Minibinder variants against an archaeal cytidine deaminase

A tyrosine on one of the target's helices stood out at this site, with side chains from both helices of the starting binder gathered around it. The target was an archaeal cytidine deaminase, and the binder was 67 residues long.

Target sequence: MVDPLVEQARSALTDAYAPYSSYRVGAALRTADDTVVVGCNIENANYSNSIHAEEVAIAEAVKTGHTEFAKLAVTSAARDGVTPCGMCRQTLAEFCDESFPIVCDRGDNVDDYTLGELLPKAISQDTLDAASEAGDAE

Starting binder sequence: SEKMKKKIIEILYEIIEKQDKEIMYLQYLISQAEDKDSEEVKAMVKLIYKLERQQSSKFKIIKELRQ

Backbone model:
Amino acid sequence: MVDPLVEQARSALTDAYAPYSSYRVGAALRTADDTVVVGCNIENANYSNSIHAEEVAIAEAVKTGHTEFAKLAVTSAARDGVTPCGMCRQTLAEFCDESFPIVCDRGDNVDDYTLGELLPKAISQDTLDAASEAGDAE
Amino acid sequence: SEKMKKKIIEILYEIIEKQDKEIMYLQYLISQAEDKDSEEVKAMVKLIYKLERQQSSKFKIIKELRQ
């Protein structure tokens, strides 16, 4: 019943370090070769330095050699359908096209999105053209 | 109507984008604070969370309007 990737995001959430807000977030990222990498948020007293669950998962995936992603699941302890923040949406756009699936956990069900739906104007023809050339340029 | 739905969706996306900018500015202000435990910083952190939750609600409304 529950999406397996959501279950992995929920499991990762339990490791969150959120002493300041108590708002714990978990993320699970599935790579194109079917590897799953998880993350949880790591708060900092200087909130601008806090690290989001999605960023942790992306960083681990890239560090281990995975730059092609298939799906992201995000959850919070509140099961409130939390969506990735603006920074995380931009980071995902570096690796993913507008069709990239993102599922946001509401407990009994999920809210399904594509990255394009969460980036109201950032996925433009210019952005897509740049992404399609990335393999040749660098 | 379809035309009205498209207009509402555009407005919601514009609000989400403005909220992204507000969040970025609040994060900047927090980074410049001398006392990270001040009541002003705590209020800014609470506002960031509130804005992010409002964004999530708007994405859901947009999805519902398309279906």

That tyrosine was Y47, met by binder residues I30, V45, I48 and Y49. All structures and outcomes were computed rather than measured, with each change judged by how a predicted complex was rated. Each variant was built on and compared with the best design so far, called the template. Substitutions always refer to the binder.

Variant 1. D20S and R53A replaced a salt-bridging residue on each helix: D20 had paired with target R89, and R53 with target D80. The variant ranked lower, and no reliable complex was predicted. Neither short, neutral side chain could form a salt bridge, which probably explained the drop, though their separate costs were unknown.

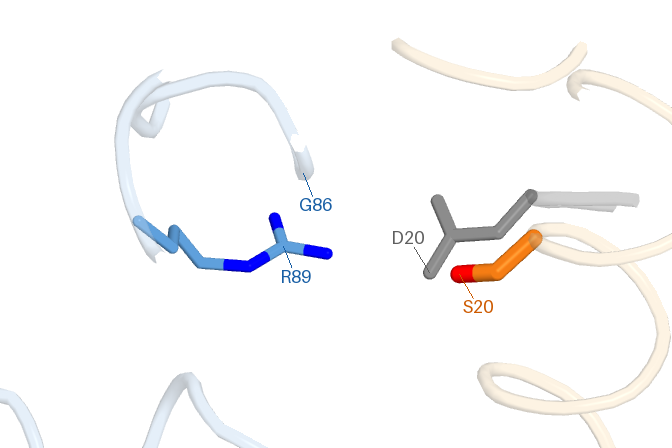
D20S near target G86 and R89, with the old side chain in gray, the new one in orange and target residues in blue. These views use one predicted model apiece and draw its polar contacts as dashes; a bond that most other predictions lack is treated as absent in the text.

Variant 2. Q27L changed a first-helix glutamine that grazed target S48. K60R changed a second-helix lysine that formed a salt bridge with target D111, lay near the like-charged R106 and hydrogen-bonded through its backbone to Y113. The pair ranked far higher and became the template. L27 packed against target Y47 and S48. R60 kept the lysine's interactions, packed on target R106 and added a hydrogen bond to the backbone of D80. Elsewhere, binder Y13 reached target I123, and binder V45 reached target S21. Leucine plausibly suited the aromatic ring, while arginine's broad guanidinium group could serve several partners, but neither change was tested alone.

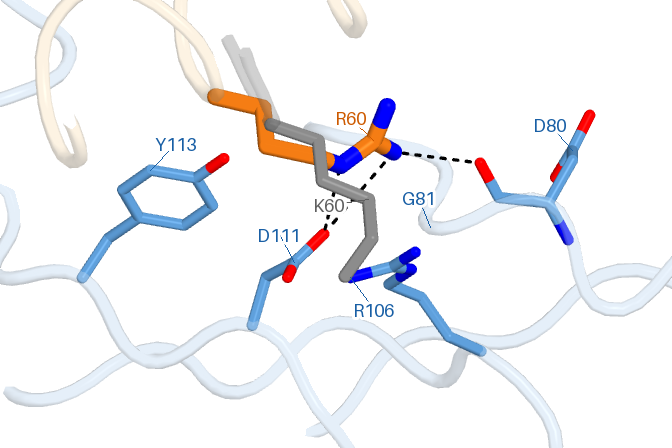
K60R among target D80, G81, R106, D111 and Y113.

Variant 3. K21Y, L27F, K36T and R60E were combined. K21 had no consistent partner, L27 lay against target Y47 and S48, loop residue K36 touched target N46, and R60 linked target D80 and D111. The result ranked far lower. Y21 stayed unengaged, F27 kept the leucine's partners, and T36 touched target A45 and N46. E60 formed a salt bridge with target R106, but lost the D80 bond and placed negative charge beside D111. That trade seemed the likeliest cost, although the newly gained contacts of binder Y13 and V45 also disappeared.

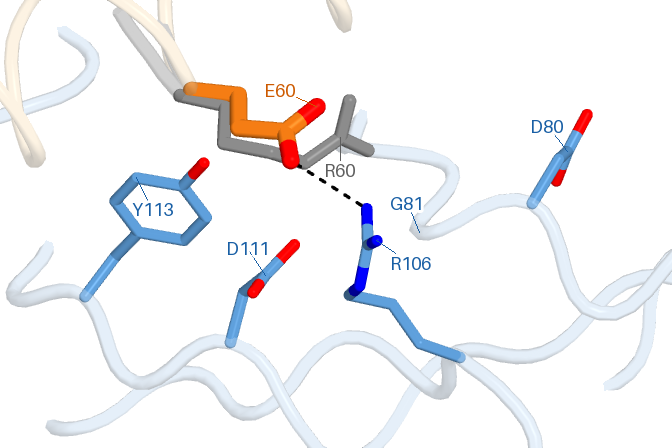
R60E with target D80, R106, D111 and Y113.

Variant 4. E17K and E52Y changed glutamates at the fringe of the interface, near target K121 and target H52 and C85, respectively. L27V shortened the leucine on target Y47, and R60Q neutralized the partner of target D111. This set ranked far below the template and gave no dependable binding mode. Losing the charge at 60 may have contributed, but the four changes could not be separated.

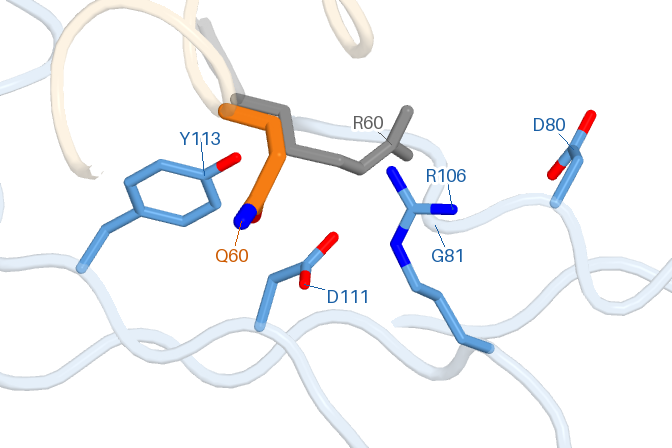
R60Q with target D80, R106, D111 and Y113.

Variant 5. V45I enlarged a second-helix valine resting on target S21 and Y47. S56G removed a serine that hydrogen-bonded to both the side chain and backbone of target T83. Together they ranked lower. I45 extended its packing to target Y20, but G56 only brushed T83 and Y113, and binder I48 left Y47. Glycine has no hydroxyl and tends to destabilize helices, making it the more likely cause.

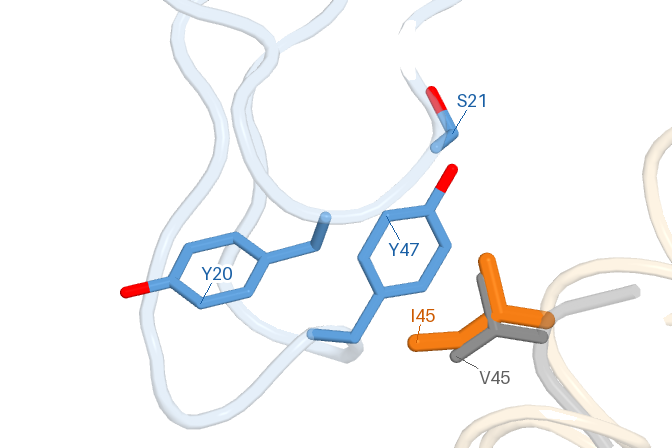
V45I beside target Y20, S21 and Y47.

Variant 6. K6E altered a lysine with no regular target contact, while R60P replaced the arginine bonded to target D80, D111 and Y113. The variant ranked far lower, with its placement on the target uncertain. Proline could supply neither the charge nor a backbone amide hydrogen, and it may have distorted the second helix.

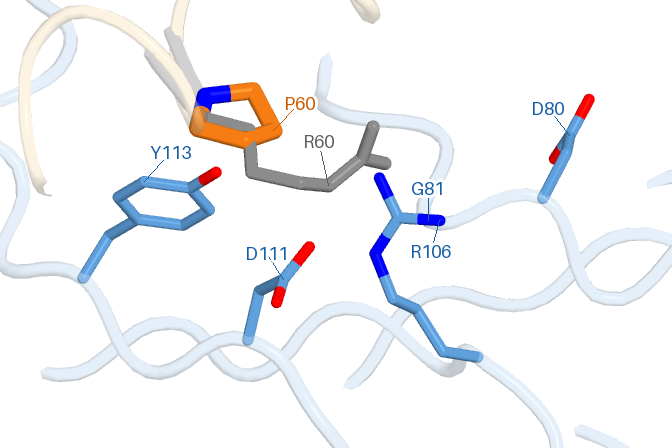
R60P with target D80, R106, D111 and Y113.

Variant 7. S31Q and K36H changed residues near target N46. R60D replaced the partner of target D111, and K63Y replaced a lysine that paired with target E117, packed on Y113 and bonded to the backbone of D112. A far lower rank followed, without a trustworthy complex. The likely reason was the removal of positive charges facing an acidic patch, with aspartate adding repulsion.

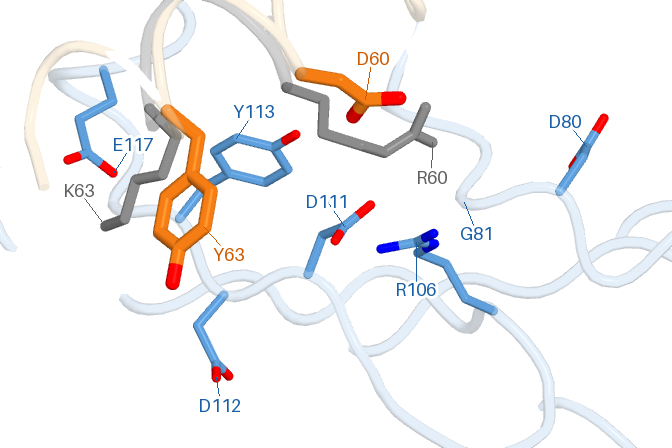
R60D and K63Y laid onto the template's pose, with target D80, R106, D111, D112, Y113 and E117.

Variant 8. K18R and K50A changed lysines without lasting target contacts, while L27Q and V45I changed residues packed on target Y47. The combination ranked far lower. R18 and A50 found no partners. Q27 and I45 still touched Y47 but lost target S48 and S21, respectively. Binder Y49 gained contacts with target S21 and E43, while binder R53 lost its salt bridge to target D80 and a hydrogen bond to Y23. Restoring the polar glutamine may have shifted how the binder sat.

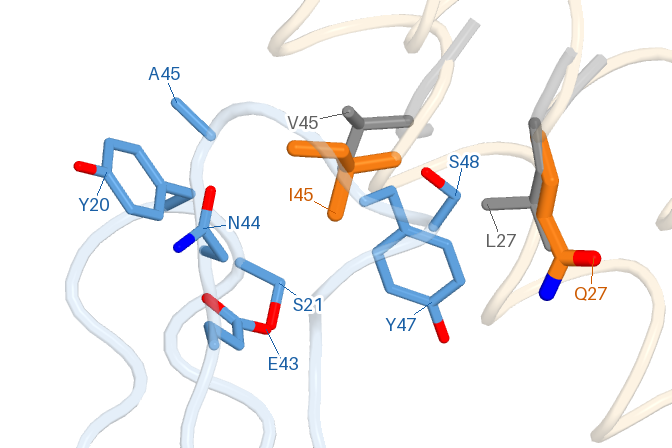
V45I and L27Q around target Y20, S21, E43, Y47 and S48.

Variant 9. L27E and V45K put charges in place of nonpolar residues on target Y47. E52Y changed a residue skimming target H52 and C85, and R60A truncated the arginine at target D111. The variant ranked far beneath the template, and no convincing complex emerged. Both the nonpolar patch and the charge pairing had probably been disrupted.

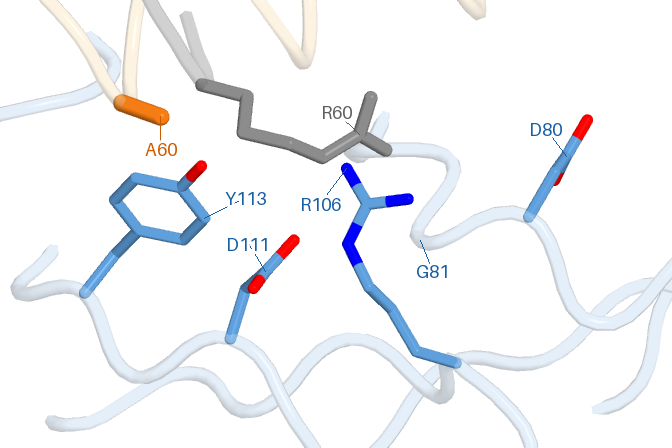
R60A with target D80, R106, D111 and Y113.

Variant 10. L27Y and V45Y enlarged residues on target Y47, and S31Q lengthened a serine near target N46 and S48. F59Y added a hydroxyl to the ring nestled among target T83, R89, Y113 and L118. These substitutions ranked far lower and left the binding mode unresolved. Crowding or a buried hydroxyl were possible causes, but there were no reliable contacts to distinguish them.

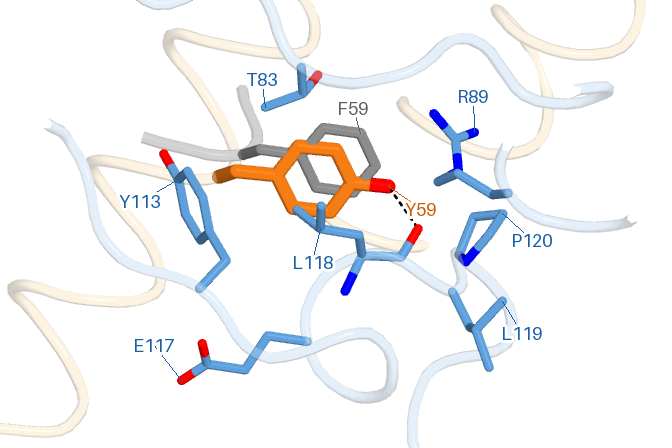
F59Y among target T83, R89, Y113, E117 and L118.

Variant 11. D20E lengthened the partner of target R89, and K63E reversed the charge facing target E117. The pair ranked far lower. E20 preserved its salt bridge. E63 still packed on target Y113, but lost the D112 backbone bond and set acid against acid at E117, pointing to the charge reversal as the main cost.

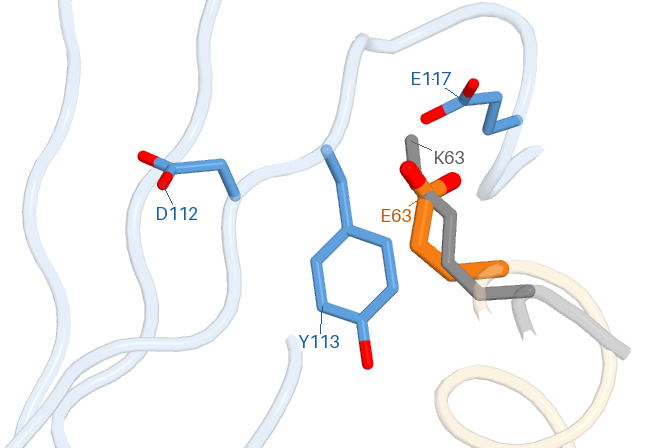
K63E beside target D112, Y113 and E117.

Variant 12. E22I and S57K changed residues with no stable target contact. V45K replaced the valine on target S21 and Y47, and R60A the arginine spanning target D80 and D111. Their combination ranked far lower. I22 and K57 remained unengaged, while K45 kept Y47, lost S21 and bonded to the backbone of target A45. A60 retained only its backbone bond to target Y113, and binder R53 lost its bond to target Y23. The missing arginine side chain was a plausible major cause.

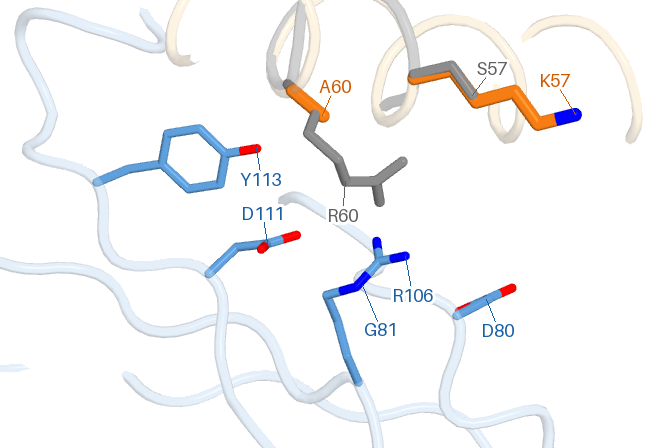
R60A and S57K with target D80, R106, D111 and Y113.

Variant 13. E2K and K58Y changed residues lacking steady partners, E17D shortened a glutamate that grazed target K121, and V45I enlarged the valine on target S21 and Y47. This variant ranked higher, and all four substitutions passed into the template. K2, D17 and Y58 made no consistent contacts, and binder Y13 lost target I123. I45 added packing on target Y20, the only visible gain. Isoleucine may therefore have helped, its benefit masked by other changes in variants 5 and 8, but it was never isolated.

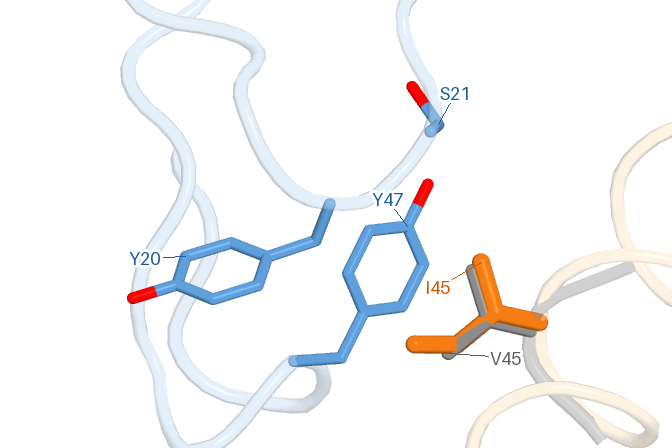
V45I beside target Y20, S21 and Y47.

Variant 14. R53I replaced the arginine that paired with target D80 and both packed on and hydrogen-bonded to Y23. R66Y changed a residue at the edge of target E117. The result ranked far lower. Y66 remained marginal, and I53 kept only the packing on Y23, while binder S56 gained target V82. As variant 1 had hinted, position 53 seemed to need arginine's polar tip.

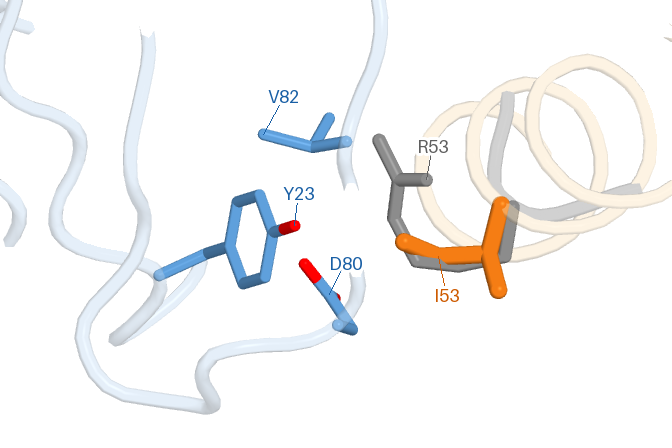
R53I near target Y23, D80 and V82.

Variant 15. S31Q changed the serine just reaching target N46 and S48, and K36H the loop lysine on N46. The variant ranked about level with the template, which was retained. Q31 stayed peripheral and H36 added target A45, while binder L27 and I48 lost their packing on target Y47. The changes may have offset each other. Their tolerance here suggested that the other substitutions had driven the drop in variant 7.

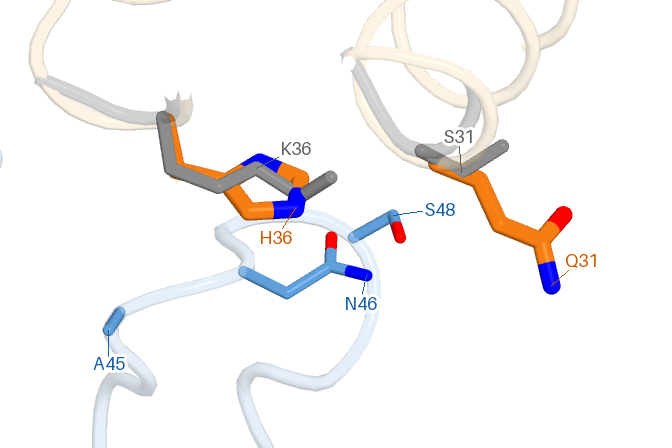
K36H and S31Q near target A45, N46 and S48.

Variant 16. K2E, S57P and Y58K changed positions without regular target contacts, and L27Q replaced the leucine on target Y47 and S48. The set ranked far lower. None of the new residues held a steady contact. Binder I45 lost target Y20 and S21, and binder R53 lost its bond to target Y23, although binder Y49 and S56 found new partners. The shift resembled variant 8, which also carried L27Q, but a proline within the second helix could equally have been responsible.

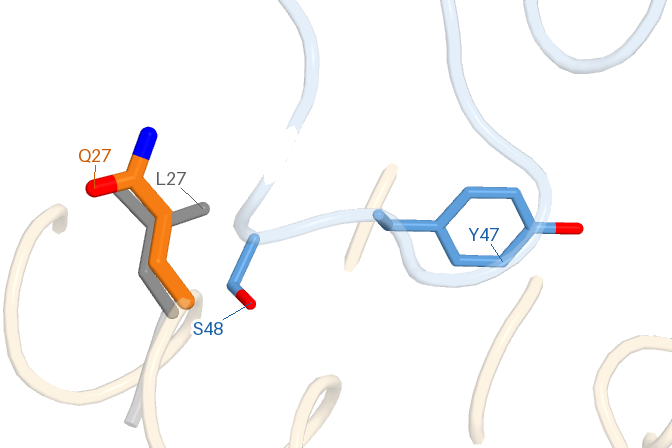
L27Q beside target Y47 and S48.

Variant 17. K36R changed the loop residue on target N46, and K63F the lysine engaging target D112, Y113 and E117. The pair ranked far below the template. R36 kept N46 and added target A45, whereas F63 kept only the packing on Y113. Since phenylalanine introduced no repulsion, losing the lysine's salt bridge and hydrogen bond appeared costly in itself.

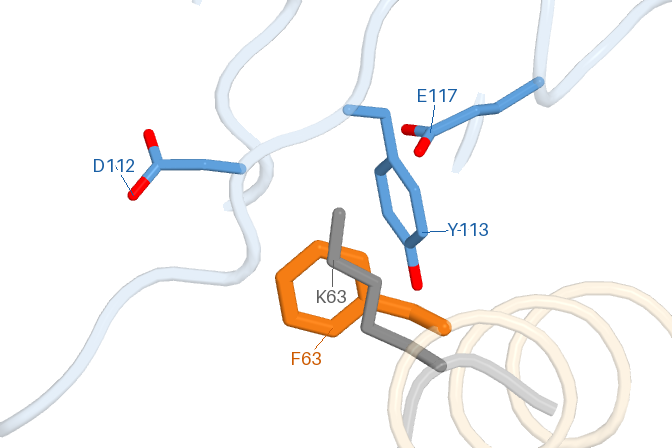
K63F beside target D112, Y113 and E117.

The best design overall was variant 13, carrying E2K, E17D, Q27L, V45I, K58Y and K60R. It ranked far higher than the start, and its interface was predicted with confidence.

Final binder sequence: SKKMKKKIIEILYEIIDKQDKEIMYLLYLISQAEDKDSEEVKAMIKLIYKLERQQSSYFRIIKELRQ

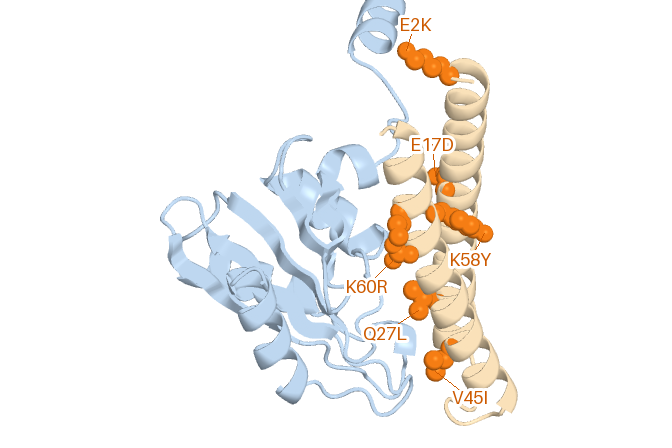
The whole final complex, with the target in pale blue, the binder in pale orange and side chains differing from the start as orange spheres.

The predictions favored a binder that combined nonpolar packing with matched charges. Around target Y47, they favored leucine at 27 and, less certainly, isoleucine at 45, alongside the untested I30 and I48. Along the second helix, they favored arginine at 53 for target D80 and Y23, arginine at 60 for D80 and D111, and lysine at 63 for E117 and the D112 backbone. Binder S56 supplied a small hydroxyl for target T83, F59 an aromatic ring near target Y113 and L118, and D20 an acid for target R89. Binder Y13 and Y49, never varied, packed on target P120 and Y23, respectively, while positions 31 and 36 appeared tolerant.

The predictions disfavored variants with acidic or uncharged residues at 60 or 63, nonpolar residues at 53, polar or aromatic replacements for L27, or glycine or proline within the second helix. Because every variant carried several substitutions, these preferences remained inferences about predicted binding.